The target was a DUF2267 domain-containing protein from Streptomyces.

Target sequence: MSATHTAEFEHVIHTANIWLKAVSEALETEDRHLAHRVLRTWLHTLRDRLTVDAAANFAAQLPELLRGVYYDGWVPSSVPVKYDRTAFVNRFAQEAMVSTEAVPRIVPAVTDTVRGRLSPGQLDRAMEQLPHGVRTLFEPAPVSA

Starting antibody Fv (chains H: and L:, each numbered sequentially; unprefixed residues belong to the target): VH: EVQLVESGGGLVQPKGSLKLSCAASGFTDDDYRQNWVRQAPGKGLEWVARISGLIPSDVTYYADSVKDRFTISRDDSQSMLYLQMNNLKTEDTAMYYCVRGRFLYWGQGTSVTVSS VL: DIQMTQSPASLSASVGETVTITCRASGNVGYRVAWFQQKQGKSPQLLVYNADRLVDGVPSRFSGSGSGTQYSLKINSLQPEDFGSYYCQHGKGRQATFGGGTKLEIK

Backbone model:
């Protein structure tokens, strides 16, 4: 069975797979479906905490296929969704299908992976829009003082 | 107070074995990555091994220089980290540090000397 | 495996001067760079993580910067307690690698 792929679509899929591989490596797993669920959840929880303009500015930095994943199910009239740490952890665990105990480990690992795949300063621009308490969900210090 | 205390160092002959231990106390939680780093006398720092378990339990990583000779392990119930060192070489002579908290916390080190 | 080439290997400077230590990675390390200080006879101490994040309690005269394969540690207005050895480290992937170190001596 032949599939019709344009060179443009083959490139888009290849780029998304590079990101999923990087995420699976950061999660210390060979499970690409888990990597996809975790990346999707990470993108959605960030997207929903940003204003409409900030969310669109961040999206412009994503590869095309992952930009589609990022926008899937977005409700612009409801953002920013003002979650606290407990609500964040519970929502992330439920949507990514991981334990709540694992969320504080998973989220920073994905953040570091995404930062390394974006142009300098791009993730920081999105993170600067977040209150400090929310930003530390994505970028905690090595350990609490 | 956070503390890491290494022990088990000493003098050992080439091809011998030694097991290092690191006792951790005062940690509140959730740093799943624990490392050994070594420093030969008068030389720089060299990362040796890491034990990690973000989603699946305990995944281990090793520097090429020690792979297949050293085994990192831990006992979370006792707050202990271990380094089993086999087939030791003179090049393994170093101060060995237990490291945790994304390299924020270091023990005082335990000295290993491999010589005949 | 990504190597870190640190320069200079040694550096002499006076109190009050500003110094910069650099590390070049053999491949893109994605901002996963840390800097450590080690005083004579002591364990290393983390100064900077994720290229430019200062550890709480580290004096603000220390700063990190860089992207891609090039990273720097800058120390403004050197103090007597700043002399010692400095190491960069990358944490990309499944391994960690330290640079060769820089011995900072005060004139």
């Amino acid at each position: 069975m032949s599939a019709t792929h344009t060179a443009e679509f083959e490139h888009v899929i290849h780029t998304a797979n590079i990101w999923l591989k990087a995420v699976s490596e950061a999660l210390e797993t060979e499970d690409r479906h888990l990597a996809h669920r975790v990346l999707r959840t990470w993108l959605h929880t960030l997207r929903d905490r940003l204003t409409v303009d900030a969310a669109a500015n961040f999206a412009a930095q994503l590869p095309e296929l992952l930009r589609g994943v990022y926008y899937d199910g977005w409700v612009p009239s409801s953002v920013p969704v003002k979650y606290d740490r407990t609500a964040f952890v519970n929502r992330f665990a439920q949507e990514a299908m991981v334990s709540t105990e694992a969320v504080p480990r998973i989220v920073p690992a994905v953040t570091d992976t995404v930062r390394g795949r974006l142009s300098p300063g791009q993730l920081d621009r999105a993170m600067e829009q977040l209150p400090h308490g929310v930003r530390t969900l994505f970028e905690p210090a090595p350990v609490s003082a | 107070e956070v503390q890491l205390v290494e022990s088990g160092g000493g003098l050992v002959q080439p091809k011998g074995s030694l097991k290092l231990s690191c006792a951790a106390s005062g940690f509140t939680d959730d740093d799943y990555r624990q490392n050994w780093v070594r420093q030969a006398p008068g030389k720089g720092l060299e990362w040796v091994a890491r034990i990690s378990g973000l989603i699946p339990s305990d995944v281990t990583y090793y520097a090429d220089s020690v792979k297949d000779r050293f085994t990192i392990s831990r006992d979370d119930s006792q707050s202990m980290l271990y380094l089993q060192m086999n087939n030791l070489k003179t090049e393994d002579t170093a101060m060995y540090y237990c490291v945790r908290g994304r390299f924020l916390y270091w023990g005082q080190g335990t000295s290993v000397t491999v010589s005949s | 495996d990504i190597q870190m080439t640190q320069s200079p290997a040694s550096l002499s400077a006076s109190v009050g001067e500003t110094v910069t230590i650099t590390c070049r990675a053999s491949g893109n390390v994605g901002y996963r760079v840390a800097w450590f200080q080690q005083k004579q006879g002591k364990s290393p101490q983390l100064l900077v993580y994720n290229a430019d994040r200062l550890v709480d309690g580290v004096p603000s005269r220390f700063s990190g910067s860089g992207s891609g394969t090039q990273y720097s540690l800058k120390i403004n207005s050197l103090q007597p307690e700043d002399f010692g050895s400095y190491y960069c480290q990358h944490g990309k992937g499944r391994q960690a690698t330290f640079g060769g170190g820089t011995k900072l001596e005060i004139k």

All structures and binding outcomes were computed, and none was tested experimentally.

With H:Leu54→Phe + H:Leu104→Ile + L:Asp52→Ala in place in step 1, the binder was predicted to fall far below the starting design. H:Leu54 in CDR-H2 had nestled against Leu27, Arg105 and Ile106, H:Leu104 in CDR-H3 had covered Pro142 and Val143, and L:Asp52 in CDR-L2 had sat near the like-charged Asp124. The variant could not be placed reliably on the target, so crowding by the phenyl ring remained only a possible cause.

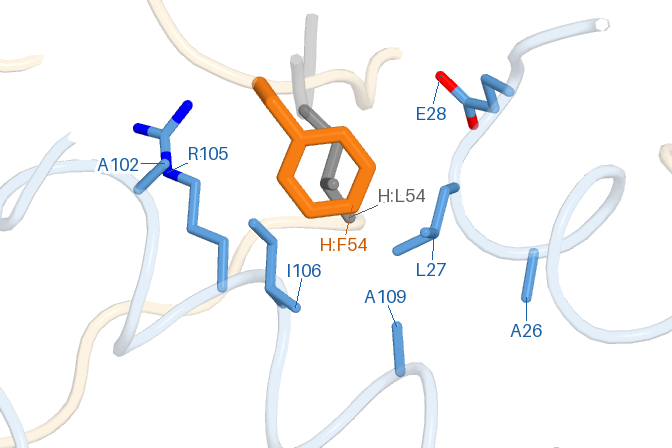
H:Leu54→Phe with Leu27, Glu28, Arg105 and Ile106 (old side chain gray, new side chain orange, target residues blue). These views use one predicted model apiece and draw its polar contacts as dashes; the description keeps to bonds found in a majority of the models.

Bearing H:Leu54→Ile + L:Gly30→Tyr, the step 2 binder was predicted to bind more strongly and became the current lead. H:Ile54 kept the leucine's contacts, including a backbone hydrogen bond to Glu28, and also leaned against that residue. In CDR-L1, where glycine had only grazed the target, L:Tyr30 lay across Gly116 and Arg117 and hydrogen-bonded to the latter. Glycine leaves a helix surface exposed, which plausibly suited a flat ring, although either substitution could have supplied the gain.

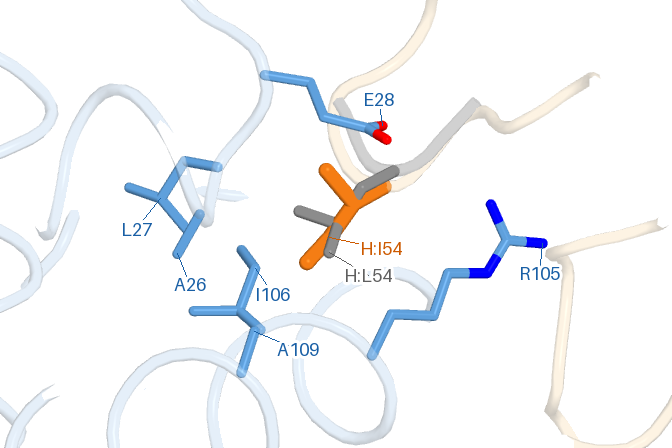
H:Leu54→Ile with Leu27, Glu28, Arg105 and Ile106.

In step 3, the H:Asp29→Leu + H:Ile54→Trp + L:Tyr31→Asn variant showed far poorer predicted binding than the current lead. H:Asp29 had made no lasting contact, whereas L:Tyr31 had rested on Arg115, Gly116 and Pro120. No dependable binding geometry emerged. This had now happened with both aromatic replacements at H:54, suggesting limited room there, though neither was tested alone.

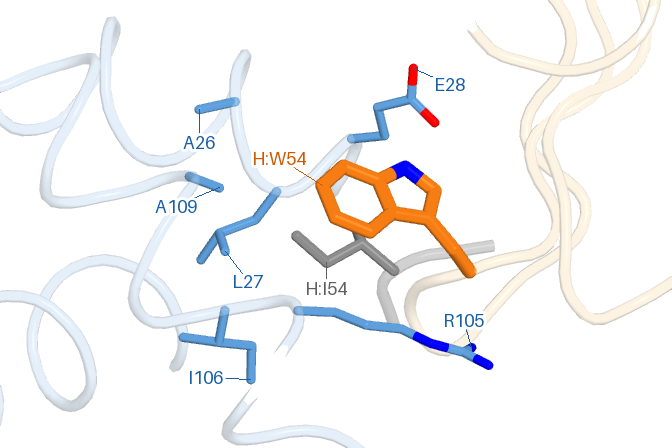
H:Ile54→Trp with Leu27, Glu28, Arg105 and Ile106.

For the H:Leu104→Met + H:Tyr105→Ile + L:Tyr30→Val variant of step 4, computed affinity fell sharply. The CDR-H3 positions lost their hold on the target's C-terminal tail, where H:Leu104 had contacted Pro142 and Val143 and H:Tyr105 had hydrogen-bonded to the Ser144 backbone. L:Val30, short and nonpolar, retained Gly116 but no longer reached Arg117.

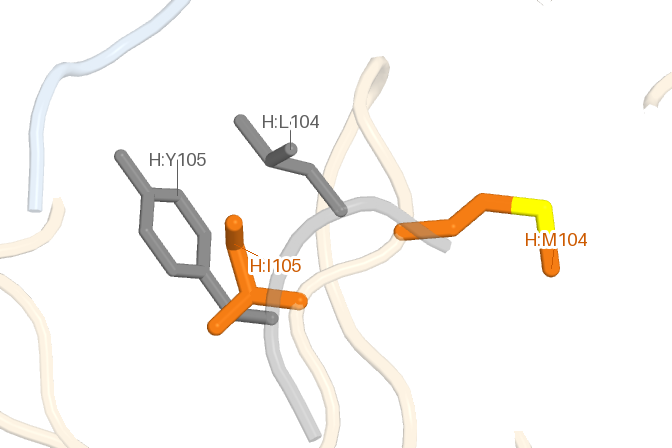
H:Leu104→Met + H:Tyr105→Ile, with the previous binder superimposed on the new pose.

Once the binder acquired H:Gly53→Arg + H:Arg102→Asp + L:Tyr30→Trp in step 5, the modelled complex was much less stable. H:Arg102 in CDR-H3 had formed a salt bridge with Asp112 and a hydrogen bond to the Pro140 backbone, and aspartate, shorter and opposite in charge, kept neither. L:Trp30 still covered Gly116 and Arg117 but lacked the tyrosine's hydrogen bond. H:Arg53 merely preserved the glycine's backbone bond to Arg105.

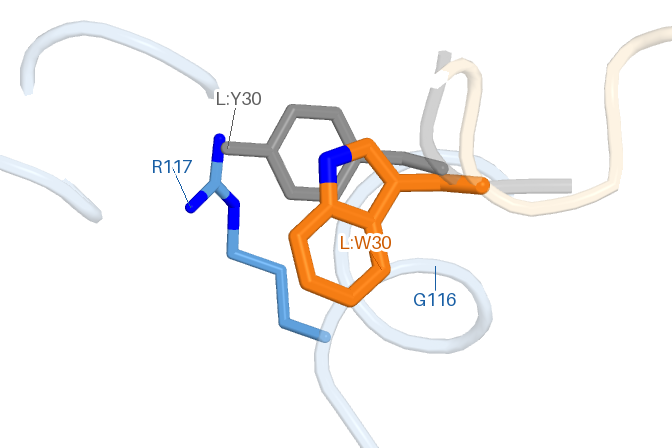
L:Tyr30→Trp with Gly116 and Arg117.

In step 6, the expected affinity of the H:Gly53→Glu + H:Pro56→Lys + L:Asp52→Asn variant was about the same as that of the current lead, which was retained. H:Glu53 added a salt bridge with Arg105, H:Lys56 brushed Glu28, and position L:52 made no stable contact before or after. The new charge pairing may have been offset by the loss of hydrogen bonds from H:Arg102 to Pro140, L:Tyr30 to Arg117 and L:Asn50 to Asp112.

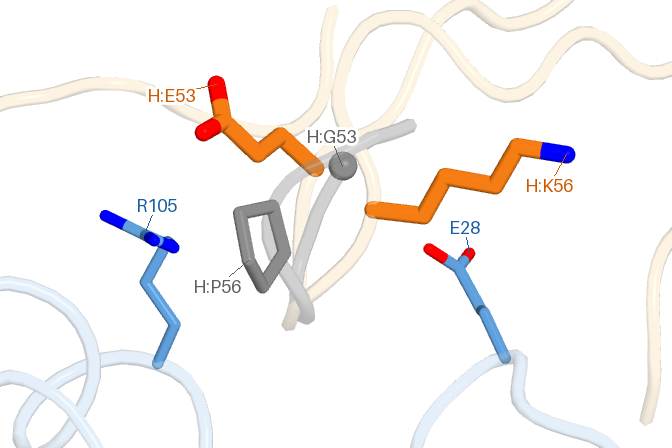
H:Gly53→Glu + H:Pro56→Lys with Glu28 and Arg105.

With H:Ser52→Asn + H:Pro56→Lys + L:Arg32→Gln in place in step 7, the binder was predicted to outbind the current lead, and replaced it. The substituted residues did not themselves explain this: hydrogen bonds from H:Ser52 to Glu28 and L:Arg32 to Thr113 disappeared, L:Gln32 only skimmed Asp112, and H:Lys56 made no persistent contact. The benefit may have come from resettling of CDR-H2, since H:Arg50 gained a salt bridge with Glu28, while H:Ile54 reached Ala109 and formed a backbone hydrogen bond to Arg105.

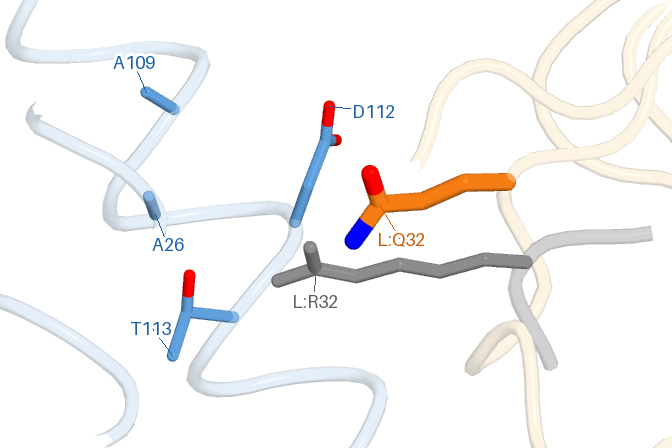
L:Arg32→Gln with Ala109, Asp112 and Thr113.

Bearing H:Tyr32→Trp + H:Leu104→Gly, the step 8 binder bound more strongly in the prediction and became the current lead. In CDR-H1, H:Trp32 settled against Arg105, which the tyrosine had not steadily engaged in the preceding lead; a broad indole ring is well suited to an arginine side chain. H:Gly104 gave up the leucine's contact with Pro142, but neighboring H:Tyr105 regained its hydrogen bond to Ser144. The backbone bond from H:Gly53 to Arg105 gave way to one from H:Asp29. The contributions of the two substitutions could not be separated.

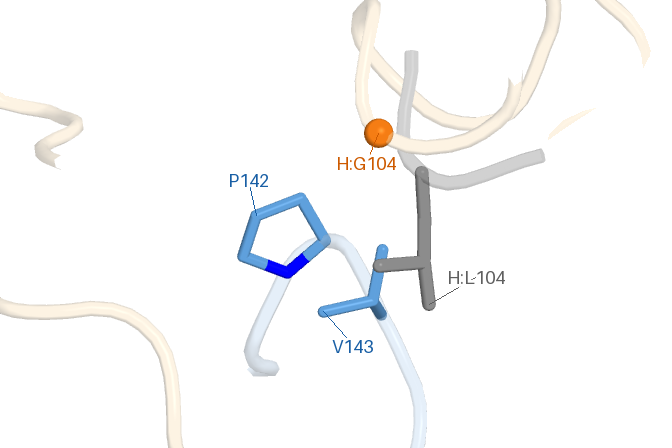
H:Leu104→Gly with Pro142 and Val143.

The H:Gly53→Asn + H:Tyr105→Phe variant of step 9 showed much poorer computed binding. Lacking the hydroxyl, H:Phe105 made no hydrogen bond to Ser144, and its contacts shifted from Val143 to Ser144 and Ala145. H:Asn53 formed a backbone bond to Arg105, but H:Asp29 lost its own, and H:Asp30 parted from Arg85 and Pro104. Weaker anchoring of both the tail and CDR-H1 may have accounted for the decline.

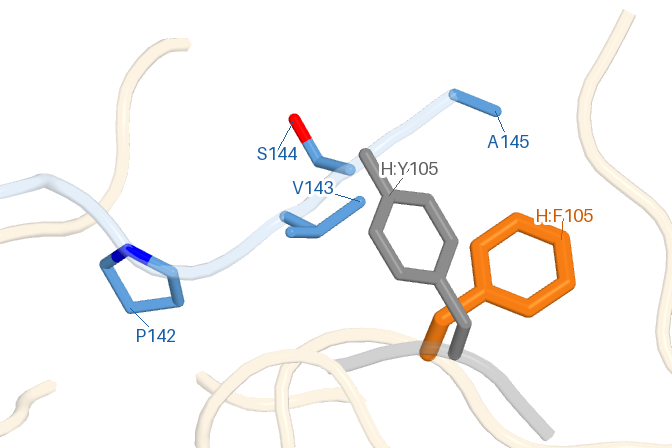
H:Tyr105→Phe with Val143, Ser144 and Ala145.

For the H:Asp30→Tyr + L:Tyr30→Leu + L:Arg53→Asn variant of step 10, predicted affinity dropped steeply. H:Tyr30 lay against Arg85 and Pro104 but could not reproduce the aspartate's salt bridge with Arg85. L:Leu30, like valine earlier, kept only Gly116. L:Asn53 in CDR-L2 forfeited the arginine's salt bridges with Asp124 and Glu139, which had probably outweighed its unfavorable proximity to Arg115 and Arg135.

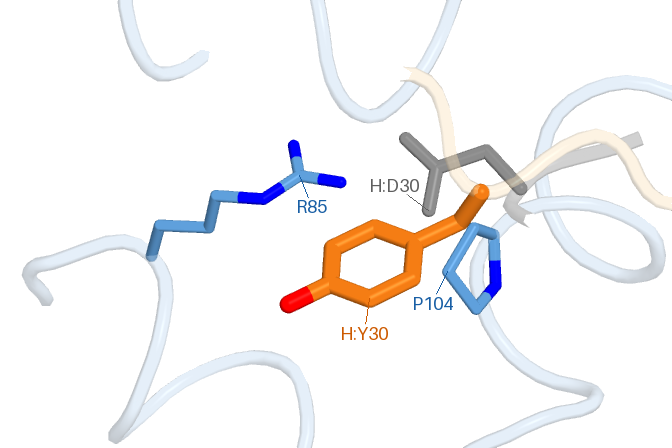
H:Asp30→Tyr with Arg85 and Pro104.

After the binder acquired H:Asp31→Tyr + L:Tyr30→Asn + L:Tyr49→Asn in step 11, the complex was expected to be far less stable. H:Asp31 had been marginal to Arg105, but L:Tyr30 had covered Gly116 and Arg117, and the framework residue L:Tyr49 had supported Ala141 and Pro142. The variant's position on the target was uncertain, possibly because small amides could not replace these aromatic surfaces.

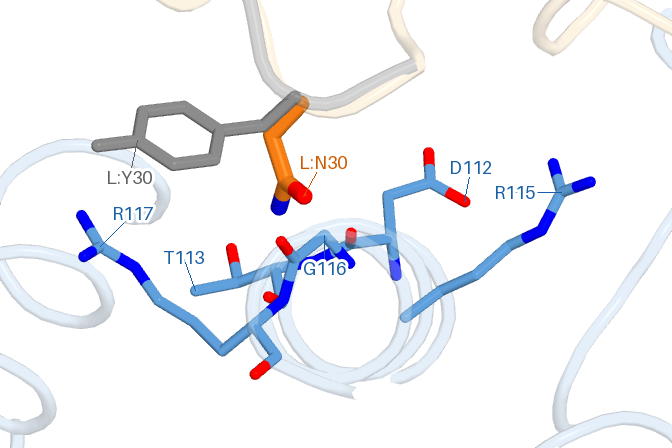
L:Tyr30→Asn with Arg115, Gly116 and Arg117, the variant superimposed on the earlier design's pose.

In step 12, the modelled affinity of the H:Arg50→Met + L:Asp52→Glu variant was lower than that of the current lead. Neutral H:Met50 lost the salt bridge with Glu28, although H:Arg33 took over that pairing, perhaps limiting the damage. L:Asp52 had by this stage formed a salt bridge with Arg115, whereas the longer glutamate lay near the like-charged Asp124. Preserving the charge therefore did not preserve the interaction.

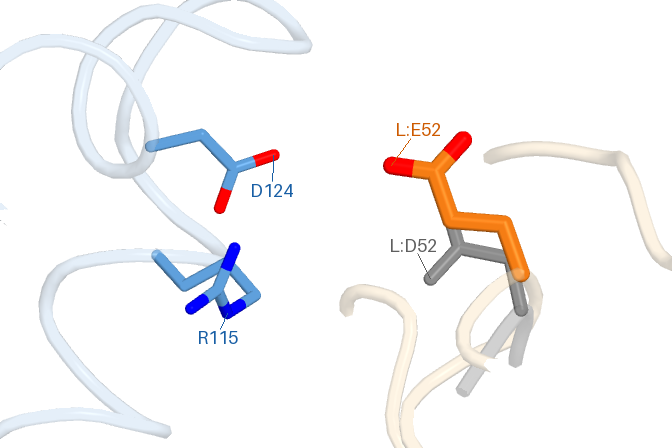
L:Asp52→Glu with Arg115 and Asp124.

With H:Arg50→Gln + H:Arg102→Glu + L:Tyr49→Asn in place in step 13, the binder was predicted to underperform the current lead by a wide margin. H:Arg102 had rested on Pro142 and hydrogen-bonded to the backbone of Pro140 and Ala141; glutamate, a poor partner for backbone carbonyls, held none of these contacts. L:Asn49 kept Pro142 but lost Ala141, further loosening the tail. H:Gln50 made only glancing contact with Glu28, which again paired with H:Arg33.

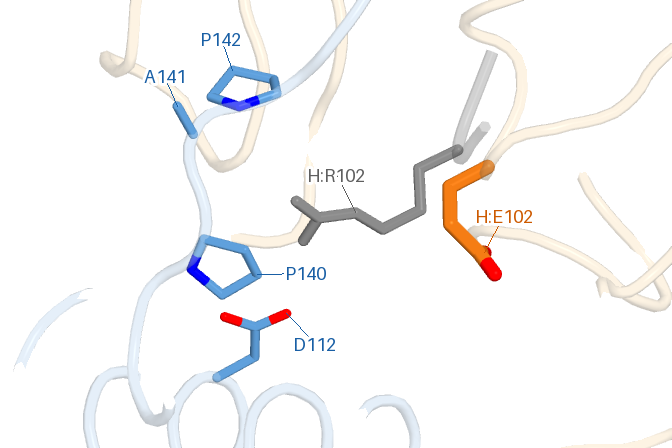
H:Arg102→Glu with Asp112, Pro140, Ala141 and Pro142.

Bearing H:Asp30→Asn + H:Gly101→Lys + L:Tyr31→Phe, the step 14 binder was computed to bind far less strongly. Uncharged H:Asn30 lost both Arg85 and Pro104. H:Lys101 in CDR-H3 gained little over glycine, only skirting Pro142 and Ser144, and adjacent H:Arg102 lost its bond to Pro140. The salt bridge between H:Arg50 and Glu28 also vanished. L:Phe31 kept Gly116 and added Pro120, making it a less likely source of the decline.

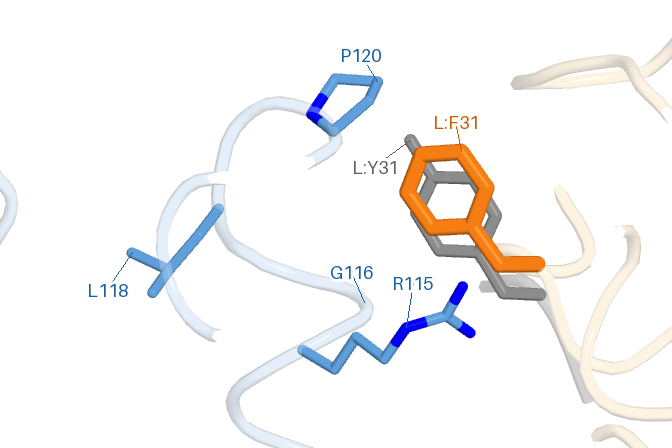
L:Tyr31→Phe with Arg115, Gly116 and Pro120.

The L:Gln32→Ser + L:Asp52→Gln variant of step 15 showed much weaker predicted binding. Serine dropped the glutamine's light contacts with Asp112 and Thr113, and neutral L:Gln52 lost the salt bridge with Arg115. Neutralizing L:52 had been tolerated in step 6, but that bridge had not yet formed. H:Arg102 also withdrew from Ala141 and Pro142, so the size of the loss may have reflected a wider shift of the interface.

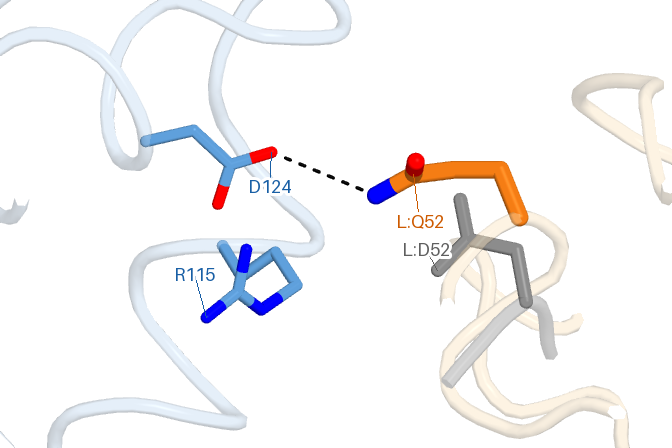
L:Asp52→Gln with Arg115 and Asp124.

The best design overall was that of step 8, which was confidently modelled and predicted to bind far better than the starting design. It carried H:Tyr32→Trp + H:Ser52→Asn + H:Ile54 in place of leucine + H:Pro56→Lys + H:Leu104→Gly + L:Gly30→Tyr + L:Arg32→Gln.

Final sequences: VH: EVQLVESGGGLVQPKGSLKLSCAASGFTDDDWRQNWVRQAPGKGLEWVARINGIIKSDVTYYADSVKDRFTISRDDSQSMLYLQMNNLKTEDTAMYYCVRGRFGYWGQGTSVTVSS VL: DIQMTQSPASLSASVGETVTITCRASGNVYYQVAWFQQKQGKSPQLLVYNADRLVDGVPSRFSGSGSGTQYSLKINSLQPEDFGSYYCQHGKGRQATFGGGTKLEIK

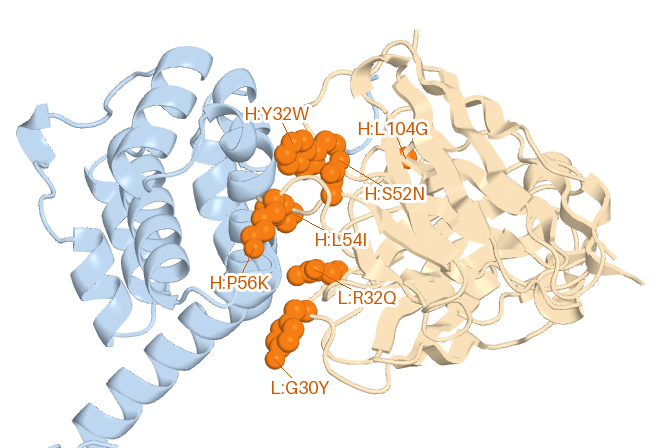
The whole final complex, with the target pale blue, the binder pale orange and side chains differing from the start as orange spheres.

Because substitutions were always combined, preferences at individual positions remained inferences. Around Leu27, Arg105 and Ile106, the predictions favored a branched aliphatic residue at H:54, supported by H:Ile55, and tryptophan at H:32 against Arg105. On Gly116 and Arg117 they favored tyrosine at L:30, which offered both a ring and a hydrogen bond. The C-terminal tail was best held by arginine at H:102 and tyrosine at H:105 bonding to its backbone, with L:Leu46 and L:Tyr49 against Pro142; H:104 needed no side chain in this setting.

The predictions also favored complementary charges: aspartate at H:30 for Arg85 and at L:52 for Arg115, and arginine at H:50 for Glu28, at L:53 for Asp124 and Glu139, and at L:94 for Glu30. They disfavored variants with aromatic bulk at H:54, acidic residues at H:102, replacements for the tyrosines at L:30, L:49 or H:105, or substitutions that broke the lead's salt bridges, even ones as conservative as aspartate to asparagine or glutamate.